Interviewer: The target is fibroblast growth factor 2: MAASGITSLPALPEDGGAAFPPGHFKDPKRLYCKNGGFFLRIHPDGRVDGVREKSDPHVKLQLQAEERGVVSIKGVCANRYLAMKEDGRLLASKCVTEECFFFERLESNNYNTYRSRKYSSWYVALKRTGQYKLGSKTGPGQKAILFLPMSAKS

The starting antibody Fv, numbered sequentially along each chain, is: VH: DVQLVESGGGLVQPGGSRKLSCAASGFDLSSFFLHWVRQAPEKGLEWVAYIGRTKYGTYYADTVKGRFTISRDNPKNTLFLQMTSLRSEDTAMYYCARDTLVEKVQVYVIDVWGAGTTVTVSS VL: DIQLTQSPASLAVSLGQRVTISCRASESLIKYGYVDMQWYQQKPGQPPKLLIYAATYLQSGVPARFSGSGSGTDFSLNIHPVEEDDIAMYFCQQQRVPPDTFGGGTKLEIK

A model of the two together, with the target as the first chain:
């Protein structure tokens, strides 16, 4: 069993990057995946993948606090909410459902993970190819599940 | 000035119903998560219910589950607690409370409490 | 459910003395490297007021004579020196795992 250890306390983010005000995020974000350096992208047709080009209009995301430690993730241009399906597919839905909620957790390495609230063993993840990783193949400790929220304000 | 004001309490017979209201002023209720917490006479605090941004984020204490419903009307800046099938054990001061994130330590706290409204369940 | 046990249930002290109030949790309150434990003060006839968050951090506007300490499952609220304004009930609270729970409370009186 890999020891999580008693690591050093998580550093308080200097800019508050891991801490979100309750209720509402005002500025859009890009979610930068540590695995391959892709930004999470939500297409107008509901497809989900990653792209390295930060100027792509579909990497602009609105994170909304839904409850303590839980967010929804909306593509600003697509006007669709990221959803994890029962078979582990990621897609983006026009309507908010229970599948659109993710636990947001600050990890000890200052990256966030986004874990499905409904399918609570599975994470939002991108492969090194820029394709999303099927939720059933995700788990703690993988680079693929680590995202850095970055300002998308122009 | 940030404030929460409860209303709708009073005397009610066992089995009866009562709807509590909590009006927020000085802040936008839609930006916050909210609680109801109660305190029986000469007793401690008991958490009752919690609401996030949507109906999918509602939670209840086991003692009230199925009888109480928490809801919010964000345009009116108001939180509600609908109580039904009231029992003598529900007699308490009911507080609404604002839940907020303390960014530097990543914990949620109850930073604003209302003055409370009393519900007395008695024949 | 996480149970919080406070002790003592009540105490009376002289002005200027030190008070220590204990809170013990039935399981660790550490979540992702942070401690999810708060202290509230409730003066007679008033709603609760936040004193201490994350076990050790003083809420804005709370006098420095209040302090919190503790690790794992054992926590303390300290008041030194005790003043007449401190007559109140004191509650610990956790929000690590639903449902939220409070300690049973400690009543502080001045002799």
């Amino acid at each position: 069993m890999a020891a999580s250890g008693i690591t050093s306390l998580p550093a308080l983010p200097e800019d508050g990057g891991a801490a979100f005000p309750p209720g509402h995020f005002k500025d859009p974000k890009r979610l930068y995946c540590k695995n391959g350096g892709f930004f999470l992208r939500i297409h107008p047709d509901g497809r989900v993948d990653g792209v390295r080009e930060k100027s792509d209009p579909h990497v602009k995301l609105q994170l909304q606090a839904e409850e303590r430690g839980v967010v929804s993730i909306k593509g600003v241009c697509a006007n669709r909410y990221l959803a994890m399906k029962e078979d582990g597919r990621l897609l983006a839905s026009k309507c908010v459902t229970e599948e659109c909620f993710f636990f947001e957790r600050l990890e000890s390495n200052n990256y966030n993970t986004y874990r499905s609230r409904k399918y609570s063993s599975w994470y939002v993840a991108l492969k090194r190819t820029g394709q999303y990783k099927l939720g059933s193949k995700t788990g703690p400790g993988q680079k693929a599940i680590l995202f850095l929220p970055m300002s998308a304000k122009s | 000035d940030v404030q929460l004001v409860e209303s709708g309490g009073g005397l009610v017979q066992p089995g009866g119903s009562r709807k509590l209201s909590c009006a927020a002023s000085g802040f936008d209720l839609s930006s916050f998560f909210l609680h109801w917490v109660r305190q029986a006479p000469e007793k401690g605090l008991e958490w009752v219910a919690y609401i996030g941004r949507t109906k999918y984020g509602t939670y209840y204490a086991d003692t009230v589950k199925g009888r109480f419903t928490i809801s919010r009307d964000n345009p009116k800046n108001t939180l509600f607690l609908q109580m039904t099938s009231l029992r003598s054990e529900d007699t308490a001061m009911y507080y609404c409370a604002r839940d907020t994130l303390v960014e530097k330590v990543q914990v949620y706290v109850i930073d604003v409490w209302g003055a409370g409204t009393t519900v007395t369940v008695s024949s | 459910d996480i149970q919080l046990t406070q002790s003592p249930a009540s105490l009376a002290v002289s002005l200027g003395q030190r008070v220590t109030i204990s809170c013990r949790a039935s399981e660790s309150l550490i979540k992702y490297g942070y401690v999810d434990m708060q202290w509230y003060q409730q003066k007679p006839g008033q709603p609760p007021k936040l004193l201490i968050y994350a076990a050790t951090y003083l809420q804005s506007g709370v006098p420095a004579r209040f302090s919190g300490s503790g690790s794992g499952t054992d926590f303390s609220l300290n008041i030194h020196p005790v003043e007449e304004d401190d007559i109140a009930m004191y509650f610990c609270q956790q929000q690590r795992v639903p449902p939220d729970t409070f300690g049973g409370g400690t009543k502080l009186e001045i002799k």

Designer: All structures and binding outcomes here are computed predictions, not measurements.

Interviewer: Would the first trial, VH G52H with VH Y108T, be a gain or a loss for binding?

Designer: A large predicted loss, so the starting sequence stays as the working design. VH G52 grazes target E66 and E67, and VH Y108 rests against target R68. The variant has no reliable pose. Histidine may crowd a tight spot, or threonine may give up useful packing.

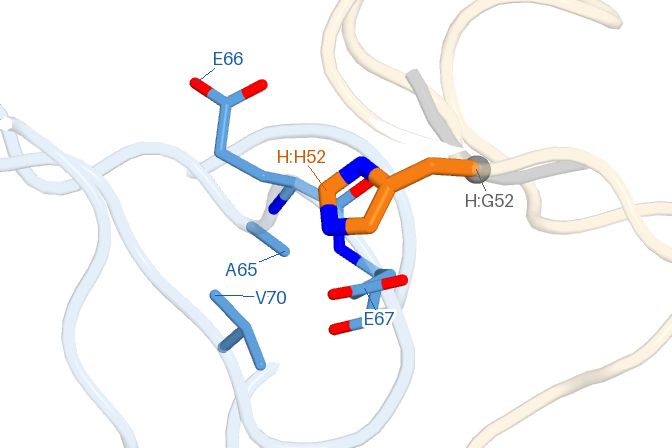
VH G52H laid onto the earlier pose near target E66 and E67, with the old side chain gray, the new one orange and target residues blue. Dashes in these pictures mark polar contacts in a single prediction; a bond that most other predictions lack is treated as absent in the text.

Interviewer: With VH I110M and VL Y32R, is binding stronger or weaker?

Designer: Stronger in the prediction, and both edits carry forward. VL 32 moves from target R105 to L106, VH 110 makes no lasting contact either way, and VH D99 stops packing against target R68. These contacts don't explain the gain.

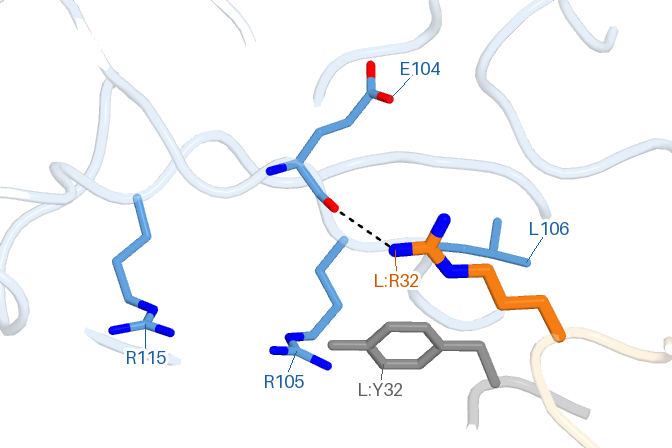
VL Y32R near target R105 and L106.

Interviewer: Do VH Y50N, VH K104W and VL Q95D make the association less stable?

Designer: Yes, it is modelled as less stable, so none is kept. VH W104 reaches target P10 and L12, and VL D95 trades a hydrogen bond to target R68 for a salt bridge. But VH N50 only brushes R68, where tyrosine bonded to its backbone and packed against it and target E67. The pose shifts too. Losing that ring may outweigh the new contacts.

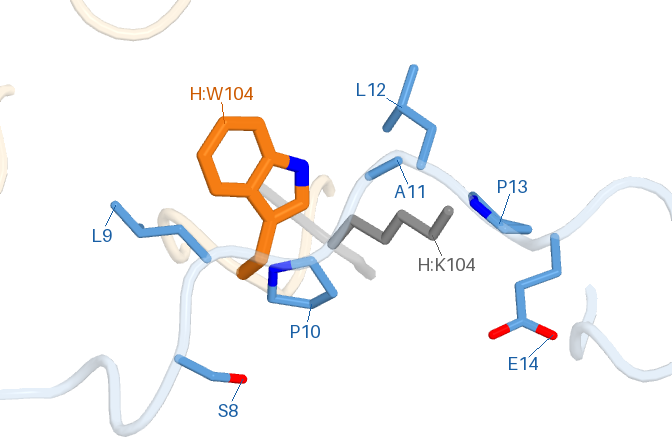
VH K104W near target P10 and L12.

Interviewer: Does the VH G57S variant outperform the working design?

Designer: Yes, it is predicted to bind better, and the edit stays. Glycine hardly meets target E67 and R117. Serine hydrogen-bonds to both and to target E66, and nestles against the two glutamates, although VL R32 loses target L106. A small hydroxyl that both donates and accepts hydrogen bonds seems well suited to this cluster of opposite charges.

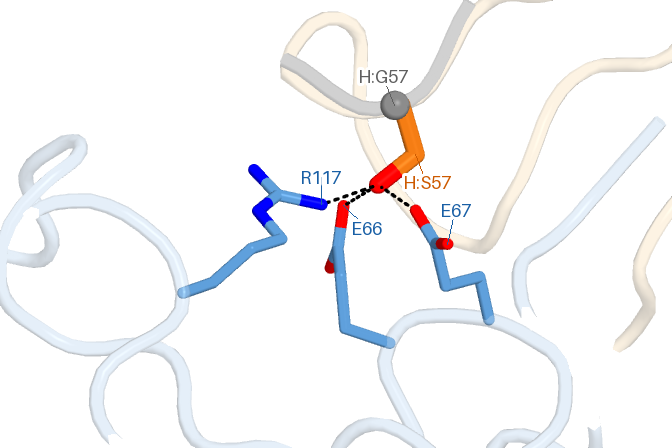
VH G57S with target E66, E67 and R117.

Interviewer: Which binds more tightly, the working design or a variant with VH F32Y, VH E103Y and VH V107L?

Designer: Neither; they are computed to be about equal, and the edits are set aside. VH Y103 adds target L9, L12 and P13 to the existing F20 contact. Either ring at VH 32 covers target P21 and P22, and VH 107 stays unengaged. More contact does not automatically help.

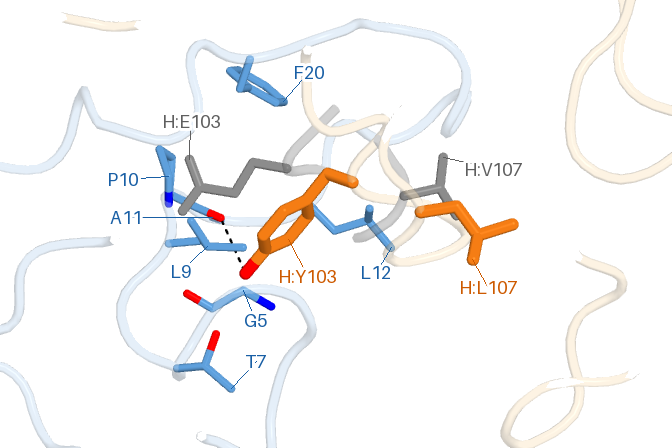
VH E103Y and VH V107L with target L9, L12 and F20.

Interviewer: Would VH F32Y, VH Y56M and VH S57Y be a gain or a loss?

Designer: A large predicted loss, and they are dropped. No dependable pose emerges. The edits remove the VH Y56 ring from target E98 and F101 and replace the hydrogen-bonding VH S57 with something much bulkier. Either could matter.

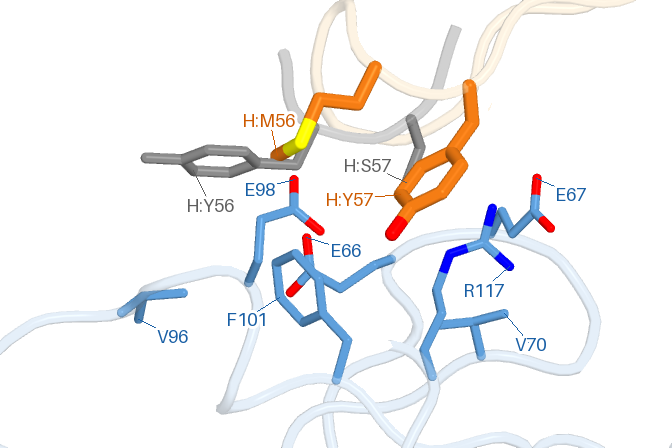
VH S57Y and VH Y56M near target E66, E67, F101 and R117.

Interviewer: Stronger or weaker with VH F32Y, VH Y50W and VH E103Y?

Designer: Predicted binding is stronger, and all three join the working design. VH Y32 keeps target P21 and P22, while VH W50 keeps target E67 but releases R68. VH Y103 extends from target F20 to the nonpolar L9, P10 and L12, and its backbone bonds to that of target A18.

The pose shifts. VH T100 gains a bond to the target F20 backbone, and VH S57 loses its bond to target E67. Target R68 leaves VH H35 and VH D99 for a salt bridge with VL D36, despite the like charge of VL K31 nearby. The two tyrosines were neutral alongside VH V107L, so tryptophan may enable this arrangement, but it is never tested alone.

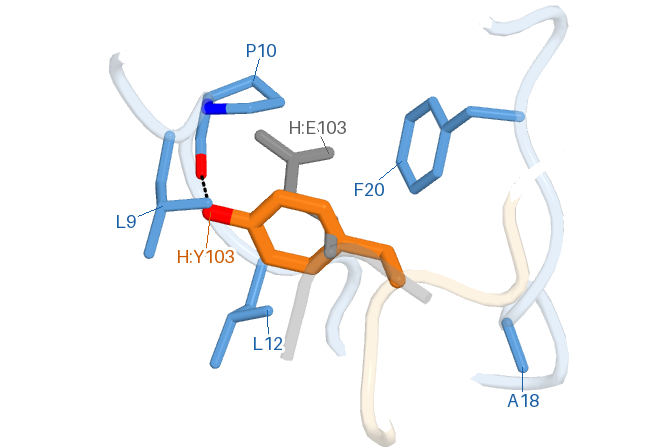
VH E103Y with target L9, P10, L12, A18 and F20.

Interviewer: Does VH S57R make the association less stable?

Designer: Yes, far less stable in the prediction, so serine remains. It fits against target E66 and E67 and bonds to E66 and R117. Arginine might seem a match for glutamates, yet the variant has no trustworthy pose. It is probably too long, and target R117 may repel it.

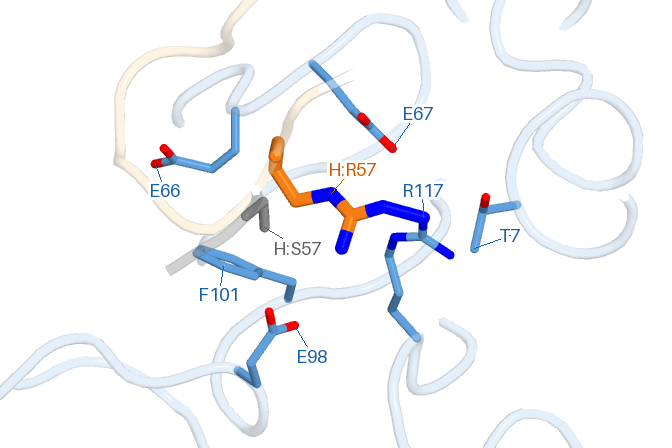
VH S57R near target E66, E67 and R117.

Interviewer: Does a variant with VH G52M, VH S57N and VH Y103I outperform the working design?

Designer: No, it is expected to underperform badly and is discarded. Its placement is uncertain. It adds bulk at VH 52 beside target E66, replaces the bonding hydroxyl at VH 57, and takes the VH 103 ring off the nonpolar patch. Those effects can't be separated.

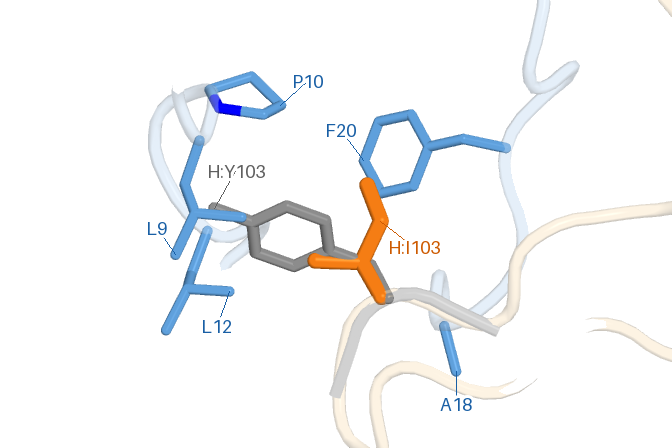
VH Y103I laid onto the earlier pose near target L9, L12 and F20.

Interviewer: Which binds more tightly, the VH T54Y variant or the working design?

Designer: The working design, by prediction, so threonine stays. It hydrogen-bonds to target E66 through both backbone and side chain. Tyrosine touches E66 and reaches target V96 and F101 but makes neither bond. As the pose shifts, VH R53 exchanges its backbone bond and packing with E66 for a salt bridge. The original hydrogen bonds appear worth more than their replacements.

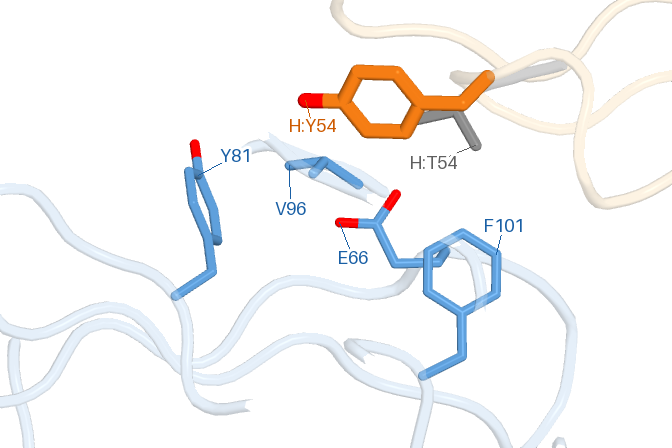
VH T54Y with target E66, V96 and F101.

Interviewer: Are VH T54D, VH Y59K and VL R32Q a gain or a loss?

Designer: A large computed loss, and none carries forward. VH D54 loses target E66, plausibly through charge repulsion. VH K59 only skims target E67, where tyrosine packed and hydrogen-bonded. In the altered pose, VL 32 moves from target I6 to R105, and backbone bonds from VH S31 to target G23 and VH Y56 to target R117 disappear.

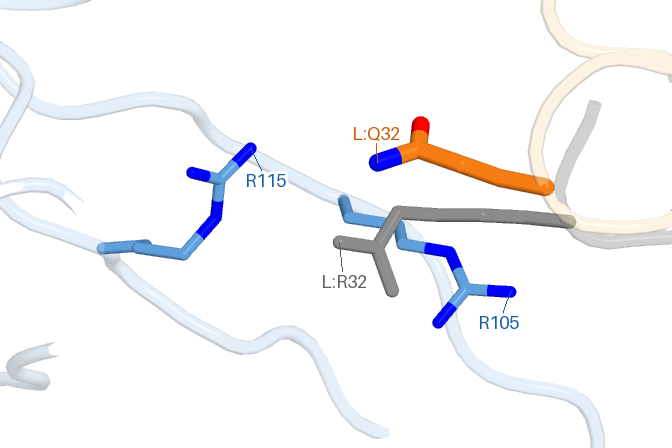
VL R32Q near target R105 and R115, with the old binder laid onto the new pose.

Interviewer: Is binding stronger or weaker with VH L101M and VL P98T?

Designer: Neither; it is predicted to be about equal, and the working design stands. VH 101 keeps its backbone bond to target F20, which needs no particular side-chain group, and VL 98 has no persistent contact. VH Y56 loses target V96 and VH T100 its bond to F20, at no evident net cost.

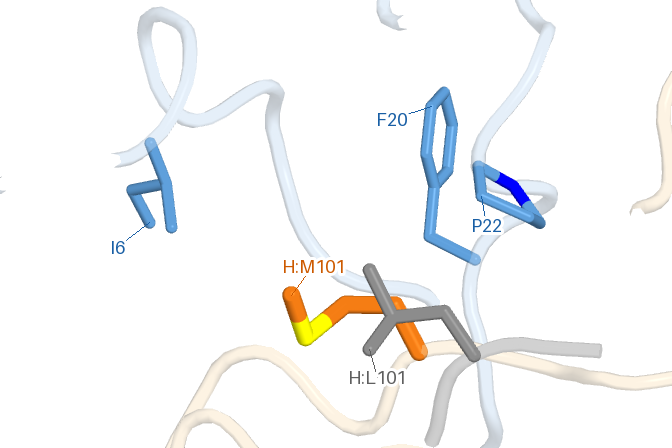
VH L101M near target F20 and P22.

Interviewer: Do VH R53N, VH L101Y and VH Q106Y destabilize the association?

Designer: No, modelled stability is about the same, and they aren't adopted. VH N53 gives up target G23 and Q64 but retains its packing and backbone bond with E66. VH Y101 trades the target F20 bond for packing against P22, and VH 106 loses a faint touch on target L9. The pose moves and sheds other contacts around target F20 to G23, so the tie is not fully explained.

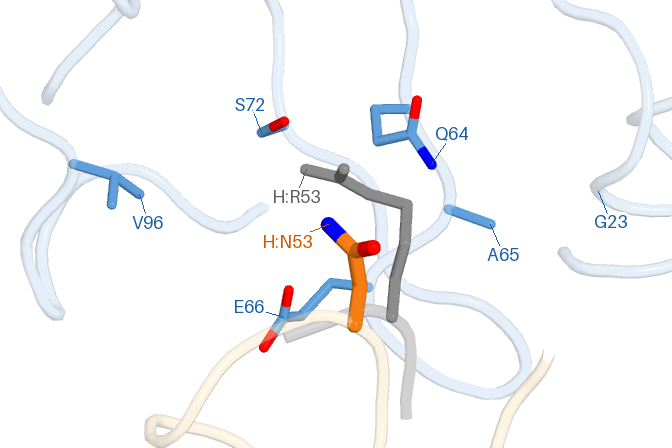
VH R53N with target G23, Q64 and E66.

Interviewer: Does a variant with VH T54I, VH S57A and VH D99Y outperform the working design?

Designer: No, predicted binding is far worse, and the edits are dropped. There is no reliable pose. Isoleucine and alanine lack the hydroxyls that bond to target E66, a plausible cause, though tyrosine also adds bulk where VH D99 just reaches target P22.

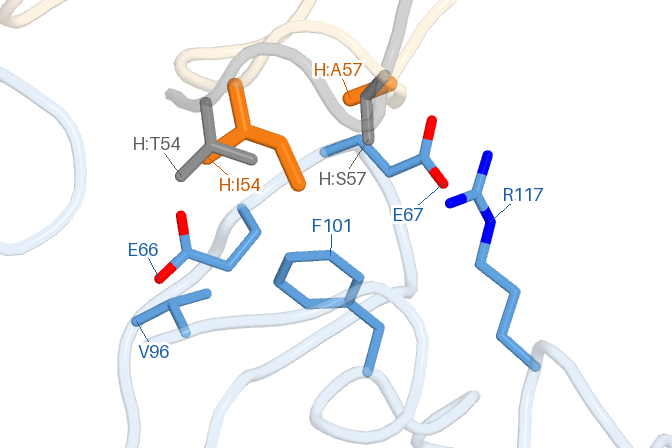
VH T54I and VH S57A near target E66, E67 and R117.

Interviewer: Which binds more tightly, the working design or one with VH S31A and VH Y103W?

Designer: Neither; the predictions look equivalent, so nothing changes. VH A31 keeps the backbone bond to target G23 and packs against H24 instead of P21. VH W103 holds target L9 and L12 but loses P10, A18 and F20, and VH T100 loses its F20 bond. Covering the leucines with a ring may be enough.

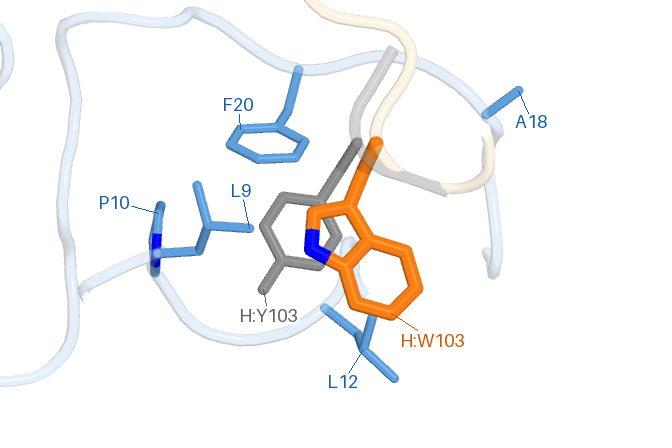
VH Y103W with target L9, L12 and F20.

Interviewer: Which design is best overall?

Designer: The one carrying VH F32Y, Y50W, G57S, E103Y and I110M, plus VL Y32R. It has a confidently modelled interface and is predicted to bind far better than the start: VH: DVQLVESGGGLVQPGGSRKLSCAASGFDLSSYFLHWVRQAPEKGLEWVAWIGRTKYSTYYADTVKGRFTISRDNPKNTLFLQMTSLRSEDTAMYYCARDTLVYKVQVYVMDVWGAGTTVTVSS VL: DIQLTQSPASLAVSLGQRVTISCRASESLIKRGYVDMQWYQQKPGQPPKLLIYAATYLQSGVPARFSGSGSGTDFSLNIHPVEEDDIAMYFCQQQRVPPDTFGGGTKLEIK

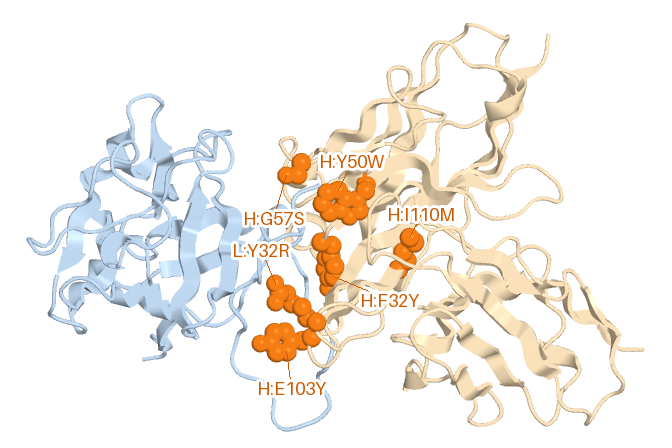
The final complex, with the target pale blue, the binder pale orange and side chains that differ from the start as orange spheres.

Interviewer: What does this target want from a binder?

Designer: The predictions favor small hydroxyl side chains around target E66, E67 and R117. Threonine at VH 54 and serine at VH 57 have the clearest support, from single edits. Aromatic residues surround them in the best model: VH F33, VH W50 and VH Y59 against target E67, and VH Y56 against target V96 to E98 and F101.

With less direct evidence, they favor rings at VH 32 against target P21 and P22 and at VH 103 against target L9 and L12. Target R68 takes an acidic partner, VL D36, with VH Y108 alongside.

They disfavor bulk at VH 54 and VH 57, even when it offers extra packing or a complementary charge. The combined edits also caution against removing those hydroxyls, enlarging VH G52, placing an acid beside target E66, or stripping the interface of its aromatic rings.